Designing a minibinder for a Clostridium ImmA/IrrE family metallo-endopeptidase

This site on the Clostridium ImmA/IrrE family metallo-endopeptidase mixes oily side chains with acidic and basic ones. A binder has to cover the oily surfaces while leaving the charged groups with either water or a suitable partner.

Target sequence: MGRIIYLNGKDGINMEKIEIEKKTNEILSSYDILDIPVDPIDIAKRLNIKVFNRNFNSFSNDTVSGAIKKEDNNINIYVNEEDSIERKRFTIAHELGHYFLHLECNSQKEFVDMHRRTGYNTQLPKEKEANQFAAAILMPEKKVRELYKSINNLGVSESFIIEWLSERFFVSKPAIKFRLKNLGLI

Starting binder, 92 residues: DDDDDDDDDDDDTKEYKKEYRKVMKKRAKKRVRRLKRFLAEAAKNLNKKQIEFILLMMADVIKELKKNSGFDKEVRKLKKAFKELKKALKKQ

The two are predicted to dock like this:
Amino acid sequence: MGRIIYLNGKDGINMEKIEIEKKTNEILSSYDILDIPVDPIDIAKRLNIKVFNRNFNSFSNDTVSGAIKKEDNNINIYVNEEDSIERKRFTIAHELGHYFLHLECNSQKEFVDMHRRTGYNTQLPKEKEANQFAAAILMPEKKVRELYKSINNLGVSESFIIEWLSERFFVSKPAIKFRLKNLGLI
Amino acid sequence: DDDDDDDDDDDDTKEYKKEYRKVMKKRAKKRVRRLKRFLAEAAKNLNKKQIEFILLMMADVIKELKKNSGFDKEVRKLKKAFKELKKALKKQ
Repeated sequence: MGRIIYLNGKDGINMEKIEIEKKTNEILSSYDILDIPVDPIDIAKRLNIKVFNRNFNSFSNDTVSGAIKKEDNNINIYVNEEDSIERKRFTIAHELGHYFLHLECNSQKEFVDMHRRTGYNTQLPKEKEANQFAAAILMPEKKVRELYKSINNLGVSESFIIEWLSERFFVSKPAIKFRLKNLGLI
Repeated sequence: DDDDDDDDDDDDTKEYKKEYRKVMKKRAKKRVRRLKRFLAEAAKNLNKKQIEFILLMMADVIKELKKNSGFDKEVRKLKKAFKELKKALKKQ
């Protein structure tokens, strides 16, 4: 059996983003999720993944935002009880990113995987992929492009566009700004 | 009260959805206020294309509010503003 020639560099990065975008579109289509805001807890429920609030204050000086845990053949997501609903939504989508992209490659019986807030520009590869997955699930590319084009044609400020889109997708302003840059729209 | 929780959900999911609806109500009221201010500032100088886009945004917000209980007053206010703006469109 011959080895696959791995094309590193810019093509590798672009293919990973394209693969994540394709995966998120397949998930939304398979669950018939056609409207925004996308509620990631509904995706978790379809997977029989329960989501729990958790007090993470005792674990570190840094705030833990979420965890995904496999126990007794169940997969559960834990979110920081002190986080805003927007943050909890992103955390759920982020942990689903680990479920879809990382856990299917592992045959582990039991695990606990805890995740700190890393920001959108993290250099941790699996966290970067999970952030990309969360952004794509919550802010589907087609919807973002359609709405951005429509509101940008009004000649309003970028801050107005960001605020309006953040409300429409039910995400933070930094999240929508990251997504717009990621899609090349700003 | 139209804020009933889903019967099949556990307590954490019910609390999440209750918080979701509360924040959605707050954000919906803010969107209505922002739209009205935008209309008031721009009414004299909007061109036809801008008016058509604002009508689409109002329709989208109305659709969102109808998916959530407790927004009947906001929906009525938006529908009234929609009709007023549509009259302005016909005069152009």

The binder meets the target mainly through two helices. All structures and outcomes here are computed: a prediction, not a laboratory measurement, decides each verdict. Every mutation is in the binder, and each mutant is built on and compared with the best design so far.

M57, in the second helix, rests against target W164. Would M57→L be likely to compromise the binder's hold?

Result: Unlikely; the predicted hold tightens greatly, and the mutation is kept. L57 lies against target S150 and I151 instead. A branched, less flexible side chain probably fits this part of the helix surface better.

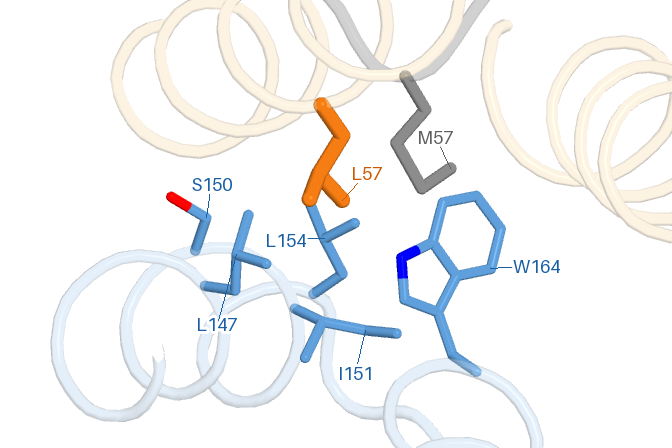
M57→L near target S150, I151 and W164, with the old side chain gray, the new one orange and target residues blue. Each close-up shows one of several predicted models, with close polar atoms joined by dashes; some don't hold up in repeat predictions, and the text doesn't count them.

R31 lies along target W164, E167 and R168, F53 touches target K149, S150 and N153, and D60 forms a salt bridge with target R168. Are R31→N, F53→Y and D60→W together bad news for binding?

Result: Yes, the prediction is very bad news, and they are dropped. N31 keeps only a hydrogen bond to target E167, Y53 moves to target L154, and W60 gains nonpolar contacts but gives up the salt bridge. Lost coverage and lost charge pairing could both contribute.

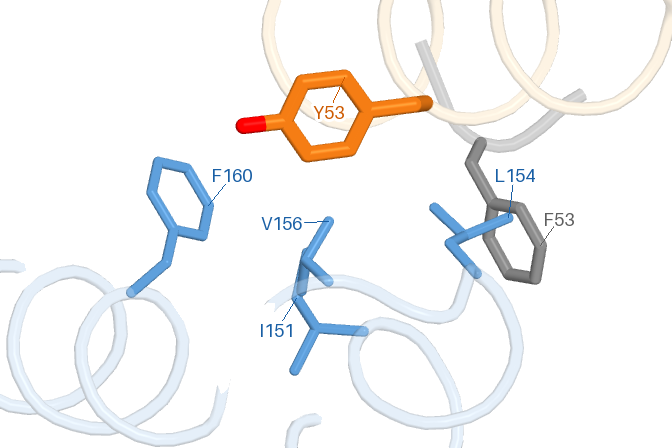
F53→Y near target I151, L154, V156 and F160, with the old binder overlaid on the new pose.

R27 pairs with target E86 and hydrogen-bonds to the target backbone at S166 and E167, while K63 pairs with target D35. Does binding survive R27→E with K63→Q intact?

Result: No, predicted binding weakens sharply, and neither is kept. The binder shifts, E27 touches only target I85, and Q63 has no lasting partner. Both mutations remove a positive charge facing an acid, and a glutamate at 27 is plausibly repelled as well.

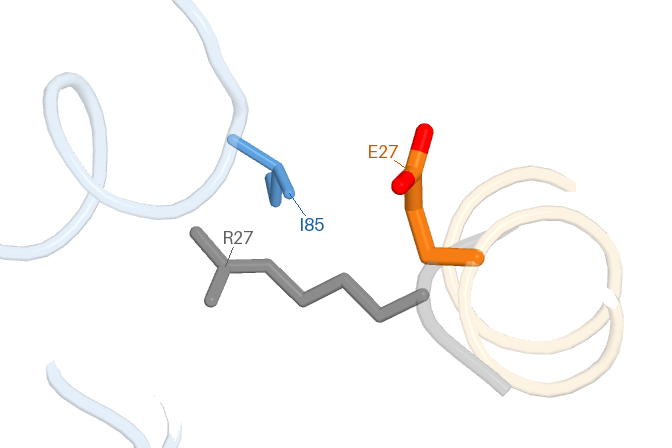
R27→E near target I85, with the old binder overlaid on the new pose.

L56 only grazes target S150. Does the L56→F mutant show enhanced affinity?

Result: No, predicted affinity is comparable, so L56 stays for now. The ring reaches target E146 and S150, but covering these polar residues seems to add little.

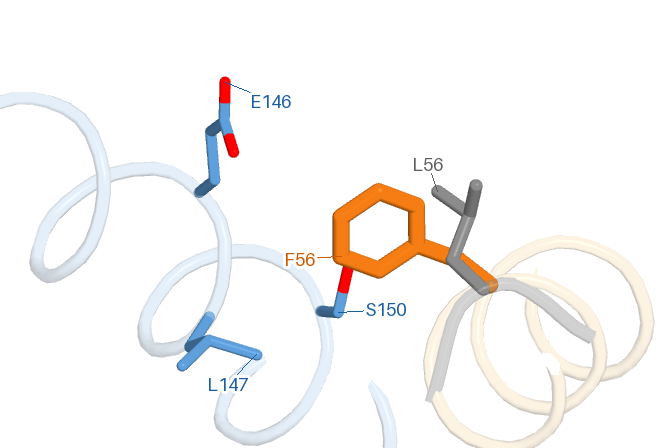
L56→F beside target E146, L147 and S150.

E19 touches target I85, Y20 lies against target D39, R89 and F170, and F38 meets target L154 and V156. Do E19→W, Y20→I and F38→E favor binding or disfavor it?

Result: They strongly disfavor it in the prediction and are discarded. W19 reaches target I85 and K88, I20 touches only target I85, and E38 just brushes target F160. Losing the reach of Y20 and bringing a charge to an oily patch are both plausible costs.

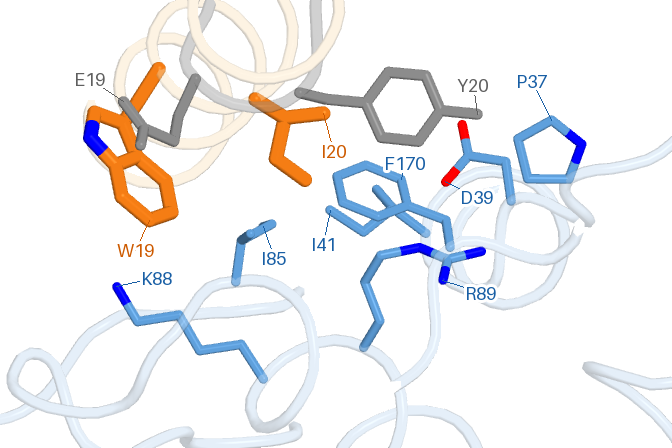
Y20→I and E19→W among target D39, I85, K88, R89 and F170.

Y16 hydrogen-bonds to target D39 and nestles among target I41, I85, R89 and I92. Its neighbor Y20 also meets target D39, and E64 touches target R168. Would Y16→I, Y20→F and E64→L be likely to loosen the hold?

Result: Yes, the predicted loss is large, and the mutant is set aside. No reliable bound arrangement emerges, so its contacts cannot explain the result. Both tyrosine hydroxyls near target D39 are gone, which may matter.

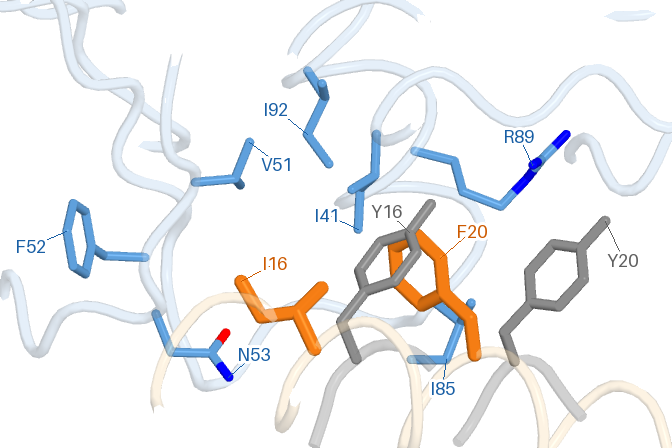
Y16→I and Y20→F near target I41, N53, I85, R89 and I92.

V61 sits against target W164, and K63 has its salt bridge to target D35. Is V61→Y with K63→N bad news for the binder?

Result: Yes, predicted binding is far weaker, and both are left behind. Neither new residue stays in contact with the target. Tyrosine may be too bulky for the valine's place, and asparagine cannot supply the lysine's charge.

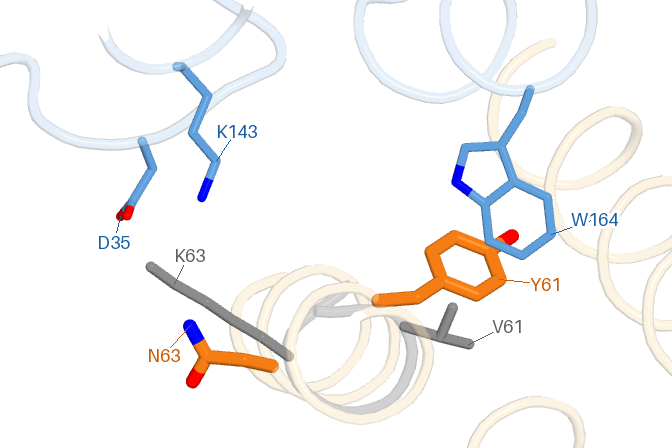
K63→N and V61→Y near target D35, K143 and W164.

Y16 still sits between target D39 and the nearby isoleucines, and L56 skims target S150. Does binding come through Y16→I with L56→F intact?

Result: No, it is predicted to weaken greatly, and the pair is dropped. I16 touches target I41 and N53 but loses the hydrogen bond and most of the tyrosine's neighbors, while F56 meets target L147. Since L56→F alone changes little, Y16→I is the likely cause.

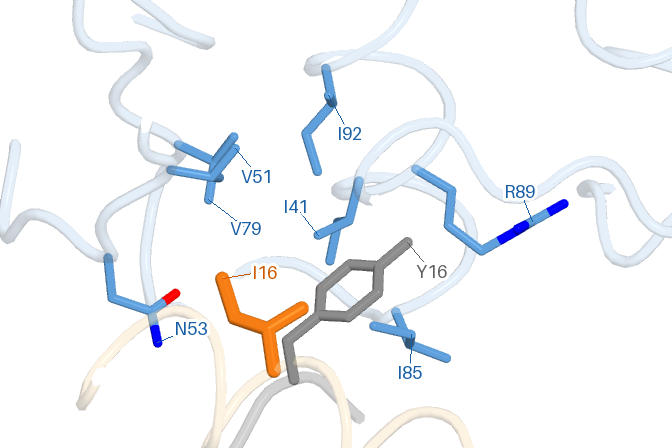
Y16→I among target I41, N53, I85, R89 and I92.

F53 lies over target K149, S150 and N153, a polar stretch, with L56 at the edge of target S150. Does F53→D with L56→F enhance affinity?

Result: Yes, predicted affinity improves, and both are carried forward. D53 hydrogen-bonds to target S150 and N153, and F56 covers target E146 and S150. Given that L56→F alone is neutral, the aspartate probably makes the difference by offering these polar groups a partner, though it may need F56 beside it.

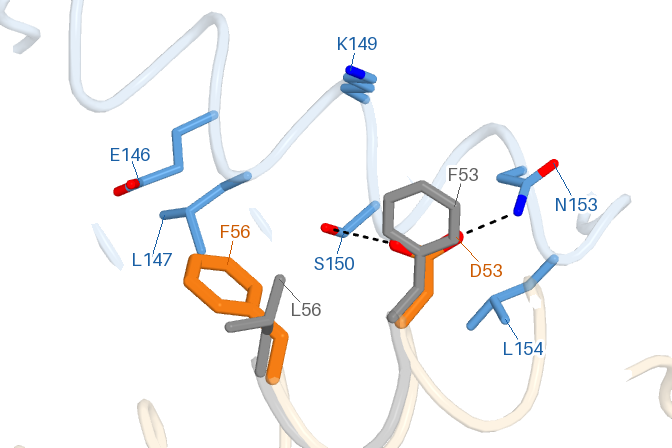
F53→D and L56→F along target E146, K149, S150 and N153.

Y20 now touches target D39, I85, R89 and F170, and E64 rests on target R168. Do Y20→Q and E64→L favor binding or disfavor it?

Result: Neither, the prediction suggests, so they are not adopted. Q20 hydrogen-bonds to target D39 and R89 while still meeting target I85 and F170, and L64 stays against target R168. The new bonds may make up for the missing ring.

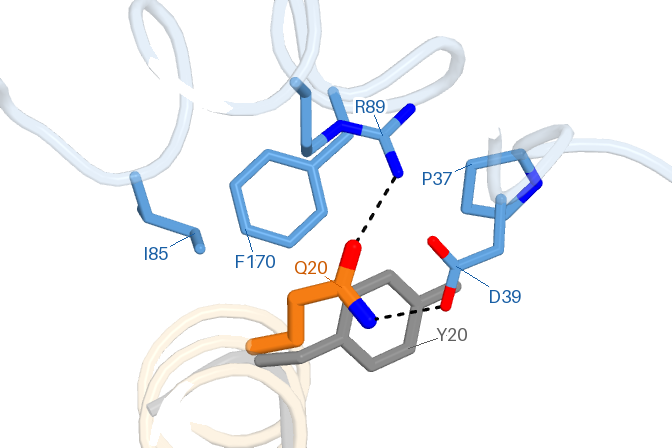
Y20→Q, in the mutant that also carries E64→L, near target D39, I85, R89 and F170.

Y20 has those same neighbors in the best design so far. Would Y20→Q on its own be likely to compromise the hold?

Result: Unlikely; the predicted hold stays about the same, and Y20 remains. Glutamine again bonds to target D39 and R89, so a ring appears dispensable here. The similar outcomes with and without E64→L suggest that the charge at 64 matters little.

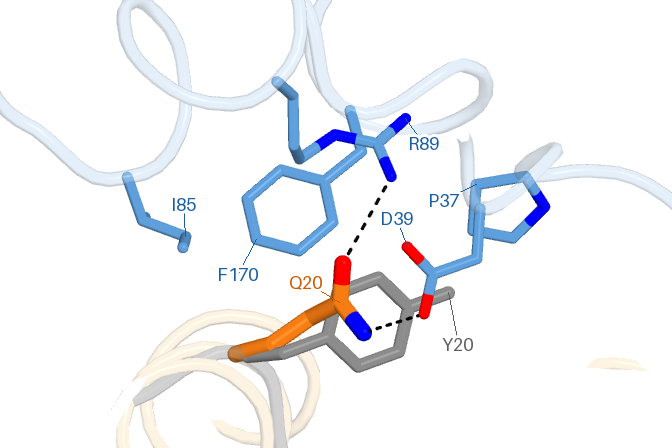
Y20→Q alone, near target D39, I85, R89 and F170.

D5, in the binder's acidic tail, makes glancing contact with target K45, while Y20 sits by target D39 and R89. Is D5→E with Y20→D bad news for binding?

Result: Yes, predicted binding falls, and neither is kept. E5 has no regular partner. D20 retains target F170 but puts a negative charge near target D39. That repulsion, which neutral glutamine avoids, is the likelier cause.

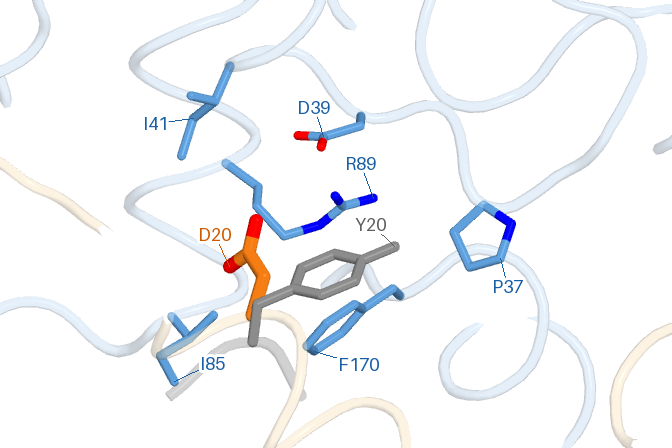
Y20→D near target D39, I85, R89 and F170.

Y16 bonds to target D39, R34 pairs with target E163 and E167, and Q50 hydrogen-bonds to the backbone of target N153. Does binding survive Y16→E, R34→K and Q50→F intact?

Result: No, it weakens in the prediction, and all are discarded. The binder takes a different pose, in which E16 has no stable contact, K34 pairs only with target E167, and F50 meets target I151, L154 and W164. Losing Y16 fits the earlier pattern, but the mutations cannot be separated.

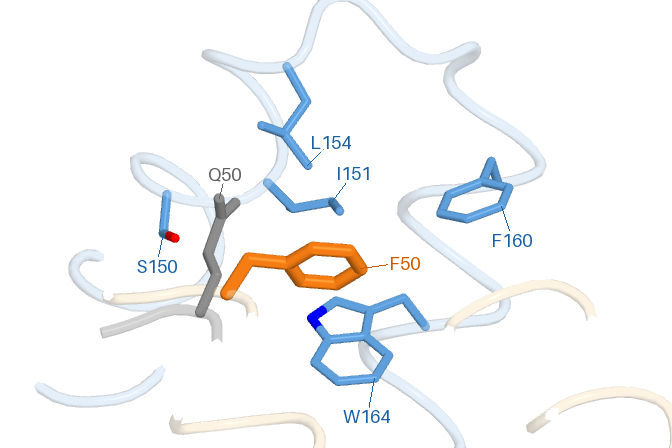
Q50→F near target I151, L154 and W164, with the old binder overlaid on the new pose.

R31 lies along target W164 and E167, its charge close to that of target R168. F38 touches target L154 and V156, and A42 has no consistent contact. Does the mutant with R31→L, F38→I and A42→M show enhanced affinity?

Result: Yes, predicted affinity is enhanced, and all three are kept. L31 covers the same residues without the like charge, I38 meets target L154, F160 and W164, and M42 reaches target L154. Less repulsion and fuller coverage of the oily patch probably help, though no single mutation can be credited.

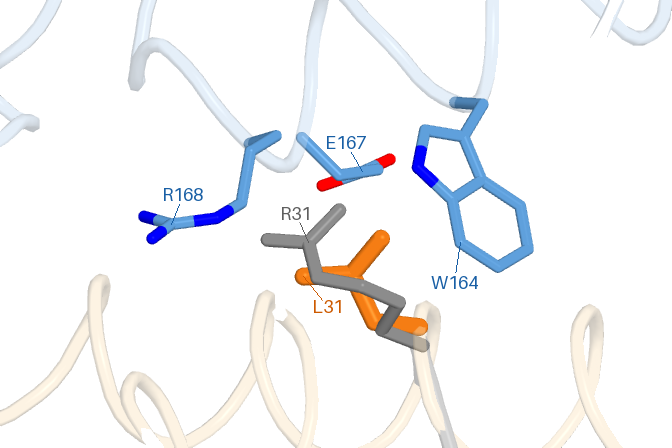
R31→L against target W164, E167 and R168.

D53 hydrogen-bonds to target S150 and N153. Does D53→E favor binding or disfavor it?

Result: Neither, it seems from the prediction, and D53 stays. Glutamate makes the same hydrogen bonds, suggesting that the carboxylate matters more than the chain length.

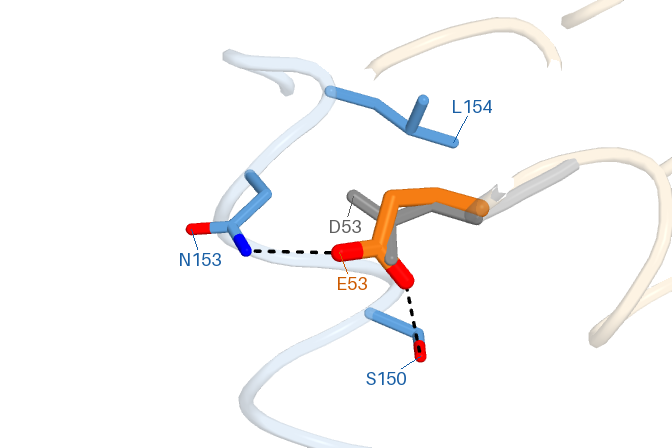
D53→E beside target S150, N153 and L154.

I54 leans on target L154. Would I54→V be likely to compromise the hold?

Result: Unlikely; the predicted hold is about the same, and I54 is retained. Valine still reaches target L154, so the extra carbon appears unimportant.

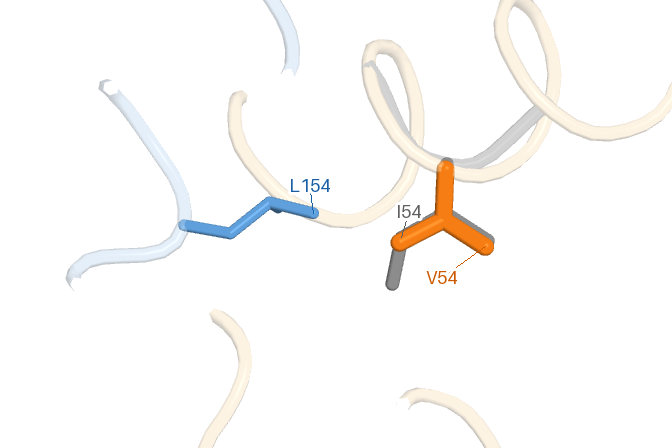
I54→V beside target L154.

The best design overall carries R31→L, F38→I, A42→M, F53→D, L56→F and M57→L. It has a confidently modelled interface and is predicted to bind far better than the start.

Final sequence: DDDDDDDDDDDDTKEYKKEYRKVMKKRAKKLVRRLKRILAEMAKNLNKKQIEDILFLMADVIKELKKNSGFDKEVRKLKKAFKELKKALKKQ

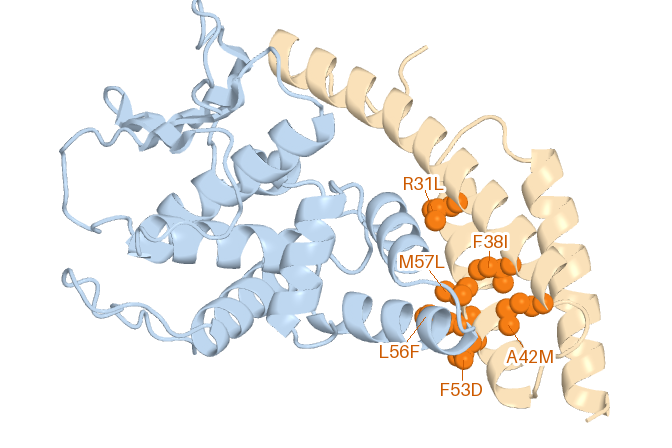
The whole final complex, with the target pale blue, the binder pale orange and the side chains that differ from the start as orange spheres.

The predictions favor a binder that covers the target's I151, L154, F160 and W164 with aliphatic side chains. Leucine at binder position 57 has the clearest support, while L31, I38 and M42 help as a group. At the polar edge of that patch, target S150 and N153 suit an aspartate or glutamate at binder position 53.

At the other end of the interface, the predictions favor tyrosine at binder position 16, filling the space by target I41, I85 and I92 and bonding to target D39. Binder position 20 accepts tyrosine or glutamine, both long, neutral and polar. The binder's R27, R34, D60 and K63 meet opposite charges on the target and seem worth keeping, although none is changed alone. Binder positions 54, 56 and 64 tolerate the replacements tried.

The things to avoid, judging from mutants with several changes, are a smaller side chain at binder position 16, an acid at 20, 27 or 38, and a bulky ring at 60 or 61.